# Nanobody variants against a Lactococcus lactis RepB protein

The target is the RepB C-terminal domain-containing protein of Lactococcus lactis.

Target sequence: MKSKYTTLLLENMLLSPFEMQDTKIMAGLQVHVYPLYDELKELRGLNSVKDHLSYVASRREEYSEHNIARYLKKAIEQYLPTVKRQDLNHE

Starting nanobody, numbered sequentially along the chain: QWQLVESGGGLVQAGGSLRLSCTASGFTFSGARFGWYRQTAGNEREWVAFIYTGGETFYADSVKGRFTISRDNAKNTVYLQMNSLKPEDTAVYYCAAAARELRRLSWGQGTPVTVSS

Predicted structure:
């Protein structure tokens, strides 16, 4: 497993071993999700990525979306703008 | 306040068996996913087994066929039955839970397991 985010998803029970073998799910993660977590990492560091993943793991059961790539895409797309607004207002 | 309390660790001979328990409180047990992880000195914690809300289970390749995760919703307890133990199974074993009430993935304090040759 080459991607550090894939390991973090497994460790947070956000990605099952069956999903890891699904090429459509993994492509969705690589194309649509991981670049957004790269952006969060650049803004706030790796610990912020870990914290956000741990948080979304706790809330996973609220959502009916079974495709983990779509779920995570929505979650990080909702979070990332709030981080950017906080950075702009840091004065 | 939520709690996750592991028990059942100890010293056991290779080839032996051990049953770990994780008793949970302070959140809705039946709505939670649980996992067992283990950690050796100087290494990252590694995944061992998961059990989801519907009872579906997953295992790391290194423990398939030897370990069984189960849950008893009436007792708010998750189990790890470890059979055919090997010295490389020596680690501190941690229970973890993911549930809405927990805000984040949450961990017990761990129970040490030593498998002697």
């Amino acid at each position: 497993m080459k991607s550090k985010y894939t390991t973090l998803l497994l460790e947070n029970m956000l990605l099952s071993p069956f999903e890891m073998q699904d090429t459509k799910i993994m492509a969705g993660l690589q194309v649509h999700v991981y670049p957004l977590y790269d952006e969060l990492k650049e803004l706030r560091g790796l610990n912020s990525v870990k914290d956000h993943l741990s948080y979304v793991a706790s809330r996973r059961e609220e959502y009916s979306e079974h495709n983990i790539a779509r779920y995570l895409k929505k979650a990080i797309e909702q979070y990332l703008p709030t981080v950017k607004r906080q950075d702009l207002n840091h004065e | 306040q939520w709690q996750l309390v592991e028990s059942g660790g100890g010293l056991v001979q290779a080839g032996g068996s051990l049953r770990l328990s994780c008793t949970a409180s302070g959140f809705t047990f039946s709505g939670a996913r649980f996992g067992w992880y283990r950690q050796t000195a100087g290494n990252e914690r590694e995944w061992v087994a998961f059990i989801y809300t519907g009872g579906e289970t997953f295992y790391a390749d290194s423990v398939k066929g030897r370990f069984t995760i189960s849950r008893d919703n009436a007792k708010n307890t998750v189990y790890l039955q470890m059979n055919s133990l090997k010295p490389e199974d020596t680690a501190v074993y941690y229970c973890a839970a993911a549930a809405r009430e927990l805000r984040r993935l949450s961990w017990g304090q761990g129970t040490p397991v030593t498998v002697s040759s």

All structures and binding effects described here are computed, and none has been measured.

## CDR3 and CDR2 side chains

Does glutamate in place of the binder's Arg100 give better affinity than the starting design has?

Prediction: No, poorer affinity. In CDR3, Arg100 forms a salt bridge with target Glu62 and a backbone hydrogen bond with target Ser58, despite lying near the positive Arg59. The mutant cannot be placed reliably on the target, plausibly because attraction to Glu62 becomes repulsion. The starting sequence remains the working design, the one to which each replacement is made and against which it is judged.

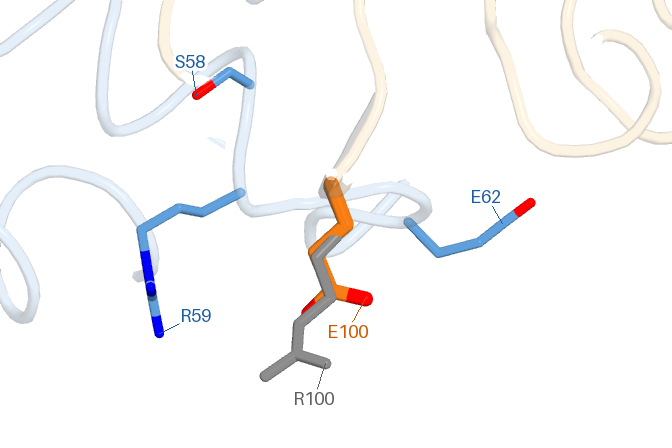
Glutamate in place of Arg100 near target Ser58, Arg59 and Glu62, with the old side chain gray, the new one orange and target residues blue. In every panel, a dashed line is a polar contact in that particular model; the discussion ignores those that don't recur across predictions.

Could tyrosine in place of the binder's Phe58 strengthen binding?

Prediction: Yes, it likely does. Both rings at this CDR2 position rest against target Ser16, Pro17 and Phe18. Tyrosine keeps the flat aromatic face that suits proline and phenylalanine neighbors, but the unchanged contacts do not explain why its hydroxyl helps. Tyr58 joins the working design.

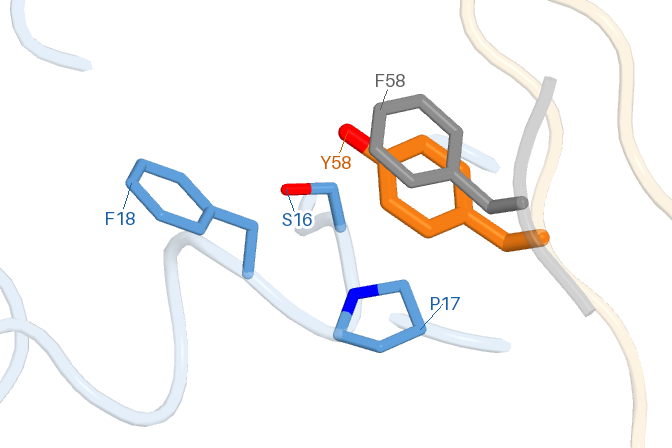
Tyrosine in place of Phe58, beside target Ser16, Pro17 and Phe18.

Can a mutant with glutamine in place of Ala98 out-bind the working design?

Prediction: No, it falls far short. This CDR3 alanine only grazes target Met13, Ala57 and Ser58, and with glutamine no dependable complex emerges. A longer, polar side chain may not fit where a methyl group already reaches the target.

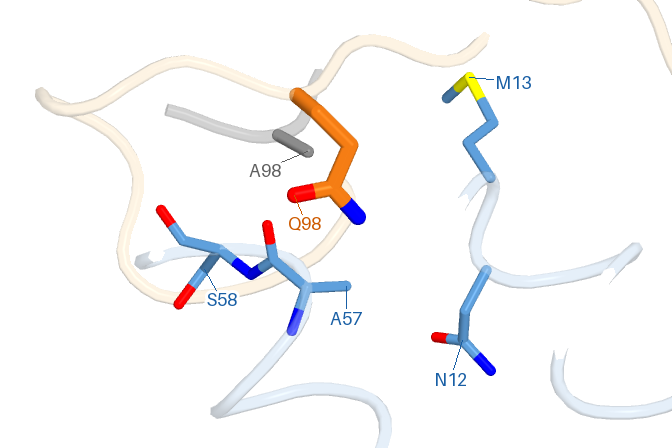
Glutamine in place of Ala98, with target Asn12, Met13, Ala57 and Ser58.

Is tyrosine in place of the binder's Leu105 likely to harm binding?

Prediction: Yes, severely. Leu105, in CDR3, lies against target Asn12 while its backbone hydrogen-bonds to target Ser54. The mutant's position on the target is uncertain. The bulkier ring may push that backbone out of alignment.

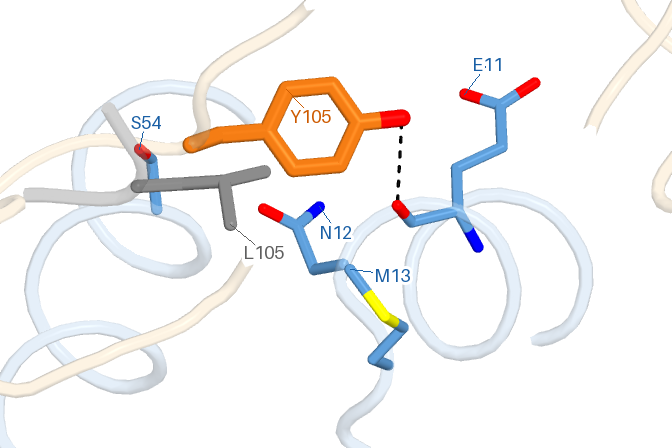
Tyrosine in place of Leu105, near target Asn12 and Ser54.

Should we expect aspartate in place of the binder's Leu105 to leave binding intact, or change it?

Prediction: Change it, much for the worse. The model no longer settles on a bound arrangement. Aspartate is small, so bulk cannot be the whole story here. Leucine probably offers both the shape and the nonpolar surface needed beside target Asn12.

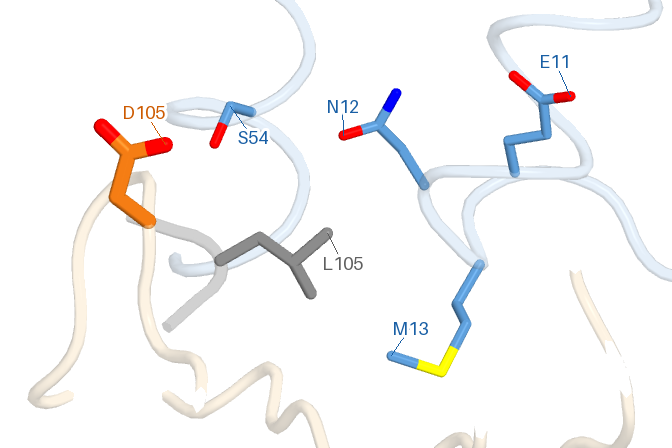
Aspartate in place of Leu105, laid onto the earlier design's pose near target Asn12 and Ser54.

Does asparagine in place of the binder's Arg103 improve on the working design's affinity?

Prediction: Yes, better affinity. Arg103, in CDR3, contributes only a hydrogen bond from its backbone to target Ser58. Asparagine keeps that bond and adds one to target Arg59. A short, neutral amide plausibly suits this positive neighbor better than another arginine does. Asn103 is carried forward alongside Tyr58.

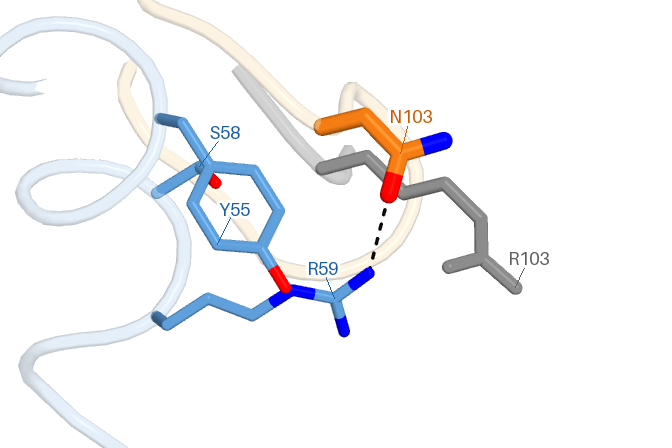
Asparagine in place of Arg103, with target Tyr55, Ser58 and Arg59.

With Asn103 now in the binder, could tyrosine in place of Leu105 boost binding?

Prediction: No, it likely reduces binding sharply. Leucine still meets target Asn12 and bonds through its backbone to Ser54, whereas tyrosine again yields no trustworthy complex. The nearby replacement apparently does nothing to accommodate the ring.

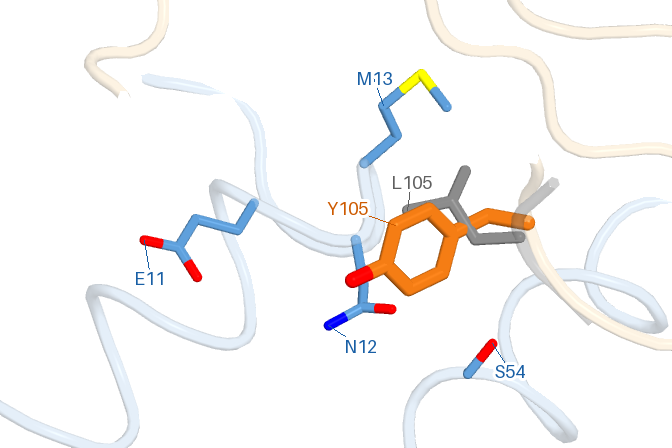
Tyrosine in place of Leu105, with target Glu11, Asn12, Met13 and Ser54.

## Around the target's Met13 loop

Can a mutant with tyrosine in place of Phe50 bind more tightly than the working design?

Prediction: No, it falls far behind. Phe50, in CDR2, nestles against target Leu10 and Met13. Tyrosine keeps Met13, trades Leu10 for Ser16 and hydrogen-bonds to the backbone of target Leu15 and Ser16. Binder Trp47 also loses Leu10, and binder Glu44 comes near the like-charged target Glu11. The hydroxyl seems to shift the interface, costing more than its new bonds return.

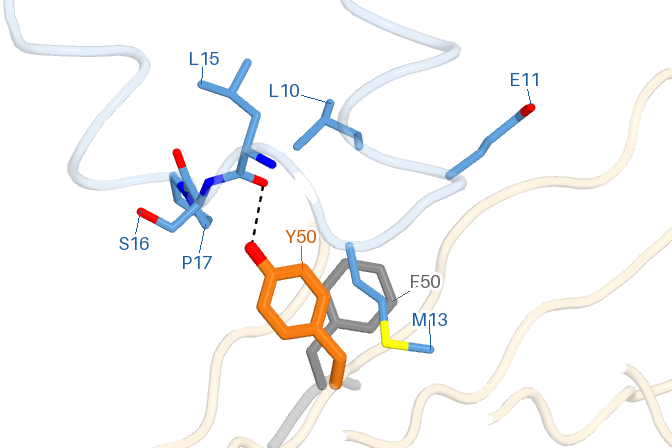
Tyrosine in place of Phe50, among target Leu10, Met13, Leu15 and Ser16.

Is tryptophan in place of the binder's Ala96 likely to hurt binding?

Prediction: Yes, badly. Ala96, at the base of CDR3, just brushes target Met13. The tryptophan mutant has no convincing placement, suggesting that its large ring takes up space the target loop needs.

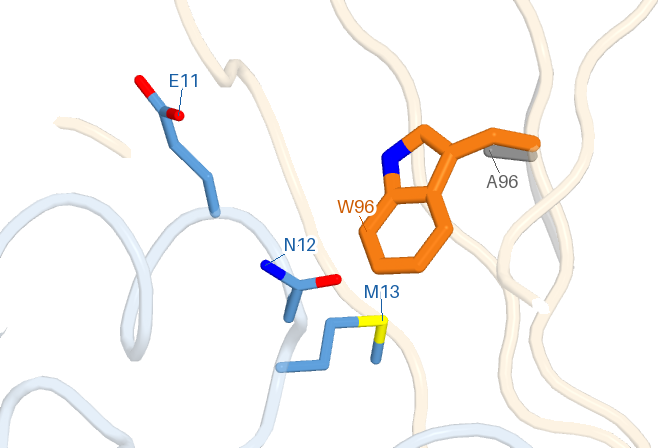
Tryptophan in place of Ala96, beside target Glu11, Asn12 and Met13.

Should we expect leucine in place of the binder's Gly35 to preserve binding, or alter it?

Prediction: Alter it, greatly for the worse. This CDR1 glycine hardly reaches target Met13, while leucine makes full contact. That added contact does not account for the loss. Leucine may crowd the methionine or strain the nanobody's own fold.

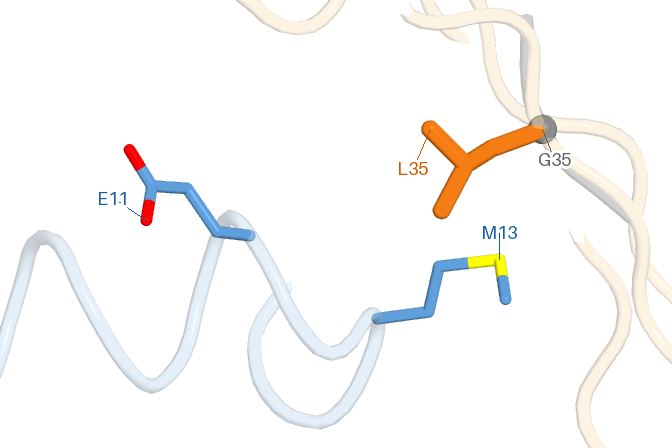
Leucine in place of Gly35, near target Glu11 and Met13.

## CDR3 and CDR1 along the target's helix and loop

Does proline in place of the binder's Asn103 give better affinity than the working design has?

Prediction: No, much poorer affinity. The hydrogen bonds to target Ser58 and Arg59 both disappear, leaving only glancing contact with Tyr55 and Ser58. Proline lacks a backbone NH and a polar side chain, and its rigid ring may also distort CDR3.

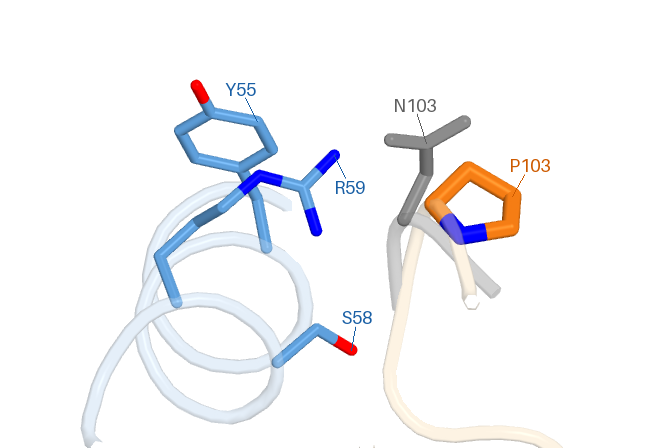
Proline in place of Asn103, with target Tyr55, Ser58 and Arg59.

Could methionine in place of the binder's Phe34 enhance binding?

Prediction: No, it likely weakens binding. Either residue at this CDR1 position only skims target Met13, so the contacts offer no explanation. Phenylalanine may be better at supporting the nanobody from within.

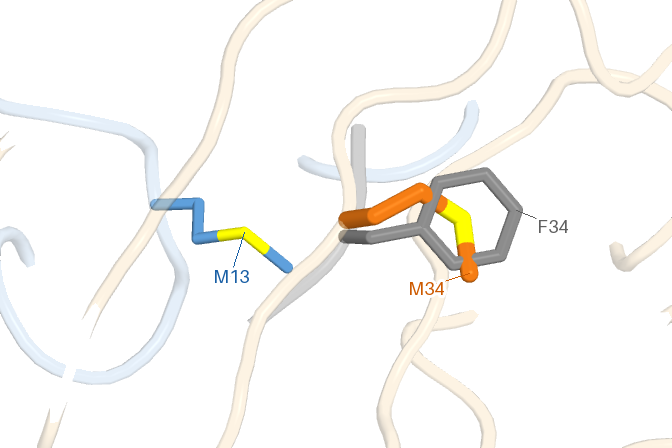
Methionine in place of Phe34, near target Met13.

Can a mutant with valine in place of Arg33 out-bind the working design?

Prediction: No, it trails by a wide margin. Arg33, in CDR1, spans two parts of the target. It touches Met13 in the loop and hydrogen-bonds to its backbone, while lying along Arg60 and forming a salt bridge with Glu61 in the helix. With valine, the binding geometry is unresolved, probably because a short, uncharged side chain cannot make this link.

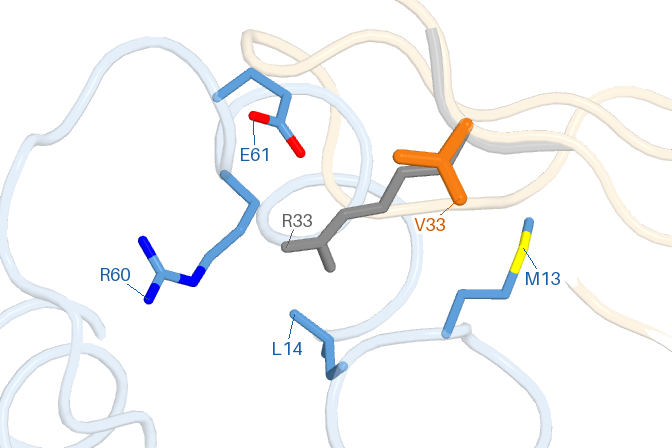
Valine in place of Arg33, laid onto the earlier design's pose near target Met13, Arg60 and Glu61.

Is phenylalanine in place of the binder's Asn103 likely to be harmful to binding?

Prediction: Yes, very harmful. The backbone bond to target Ser58 survives and the ring leans against target Tyr55, but the hydrogen bond to Arg59 is gone. The aromatic contact seems a poor exchange for the polar one, and bulk may add to the cost.

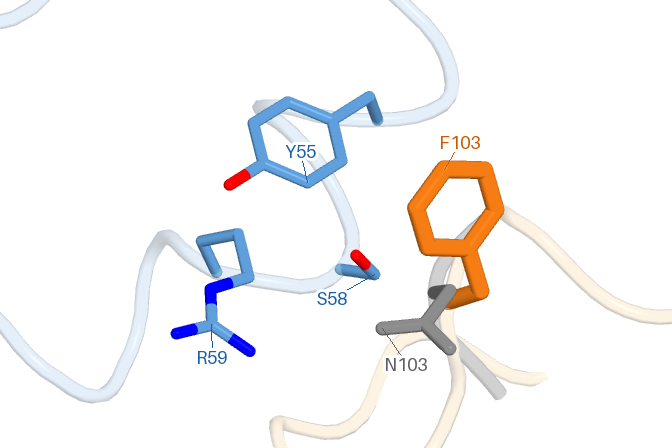
Phenylalanine in place of Asn103, beside target Tyr55, Ser58 and Arg59.

## Aromatic positions in CDR2 and polar positions in CDR3

Should we expect leucine in place of the binder's Tyr58 to leave binding as it is, or change it?

Prediction: Change it, for the worse. Tyrosine covers target Ser16, Pro17 and Phe18, whereas leucine meets Pro17 and Met20. Binder Trp47 loses target Leu10 and Pro17, although binder Phe50, Tyr52 and Glu56 pick up contacts with target Glu11, Leu15 and Pro17, respectively. An aromatic ring at position 58 may keep this whole patch aligned.

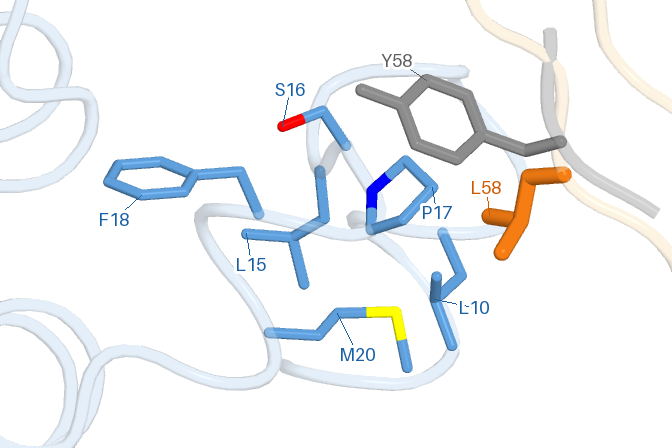
Leucine in place of Tyr58, with target Ser16, Pro17, Phe18 and Met20.

Does methionine in place of the binder's Asn103 raise affinity above that of the working design?

Prediction: No, affinity drops. Methionine retains the backbone bond to target Ser58 but loses the bond to Arg59. It costs less than proline or phenylalanine, perhaps because it is flexible. Of the residues tried here, only asparagine hydrogen-bonds to Arg59, which likely explains its advantage.

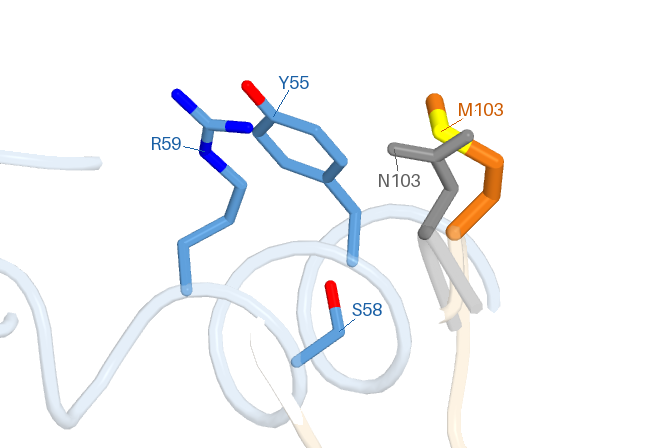
Methionine in place of Asn103, near target Tyr55, Ser58 and Arg59.

Could glutamate in place of Arg100 boost binding now that the binder carries Tyr58 and Asn103?

Prediction: No, it likely reduces binding greatly. Arg100 here rests against target Arg59 and Glu62, keeping its salt bridge to Glu62 and its backbone bond to Ser58. Glutamate again leaves the complex poorly defined. Any attraction to Arg59 appears unable to offset a negative charge facing Glu62.

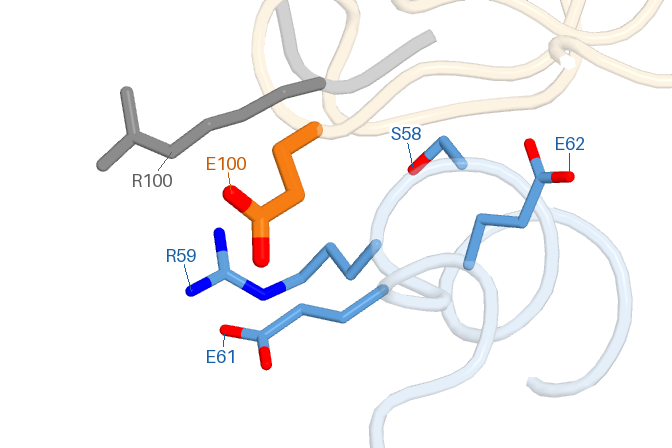
Glutamate in place of Arg100, with target Ser58, Arg59, Glu61 and Glu62.

Can a mutant with phenylalanine in place of Tyr52 out-bind the working design?

Prediction: Yes, it can. Tyr52, in CDR2, sits against target Met13 and hydrogen-bonds to its backbone. Phenylalanine gives up the bond but keeps the nonpolar contact, and binder Arg33 now also presses against target Glu61. The hydroxyl's bond may not have repaid the cost of removing it from water. Phe52 is kept.

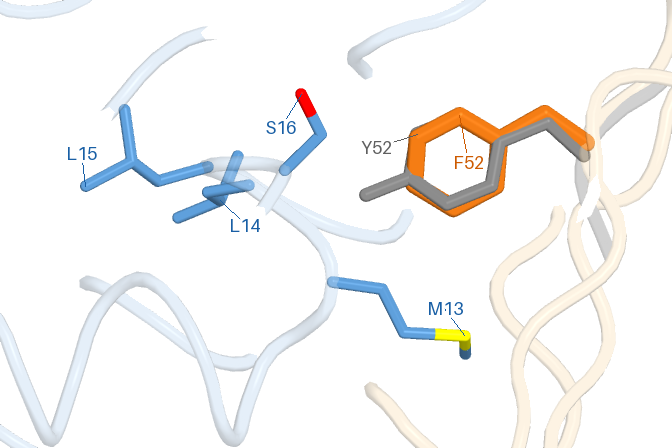
Phenylalanine in place of Tyr52, beside target Met13, Leu14, Leu15 and Ser16.

## The whole interface

The best design of the series carries Phe52, Tyr58 and Asn103, and is predicted to bind far better than the starting nanobody.

Its sequence: QWQLVESGGGLVQAGGSLRLSCTASGFTFSGARFGWYRQTAGNEREWVAFIFTGGETYYADSVKGRFTISRDNAKNTVYLQMNSLKPEDTAVYYCAAAARELNRLSWGQGTPVTVSS

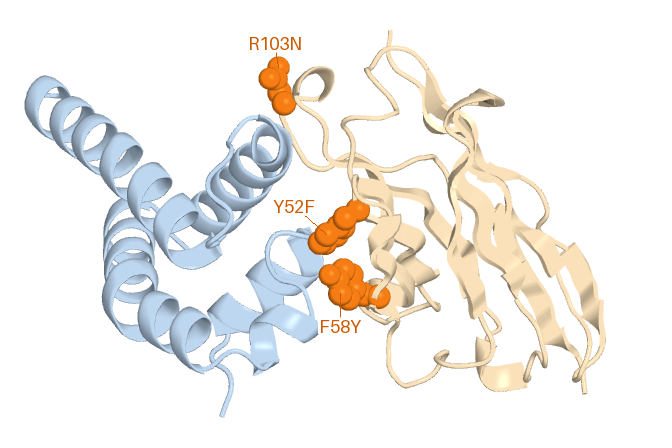
The final complex, with the target pale blue, the binder pale orange and the side chains that differ from the start as orange spheres.

Along the target's stretch from Leu10 to Phe18, the predictions favor an aromatic binder surface. Trp47 meets target Leu10 and Pro17, Phe50 and Phe52 meet Met13, and Tyr58 covers Ser16 and Pro17, while framework Tyr37 hydrogen-bonds to the backbone of target Glu11. A ring hydroxyl is favored at position 58 but disfavored at 50 and 52, even though it forms hydrogen bonds there.

Along the target's helical stretch from Asp51 to Glu62, the predictions favor complementary charges and hydrogen bonds. Binder Arg33, Arg100 and Arg104 pair with target Glu61, Glu62 and Asp51, respectively, although no mutant tests Arg104. Position 103 does best with a small, neutral amide that bonds to target Arg59. Position 105 does best with leucine, its backbone bonded to target Ser54.

The computed results argue against enlarging the binder's Gly35, Ala96 or Ala98, all close to target Met13. They also disfavor valine at 33, glutamate at 100, proline or hydrophobic side chains at 103, tyrosine or aspartate at 105, and giving up the aromatic ring at 34 or 58.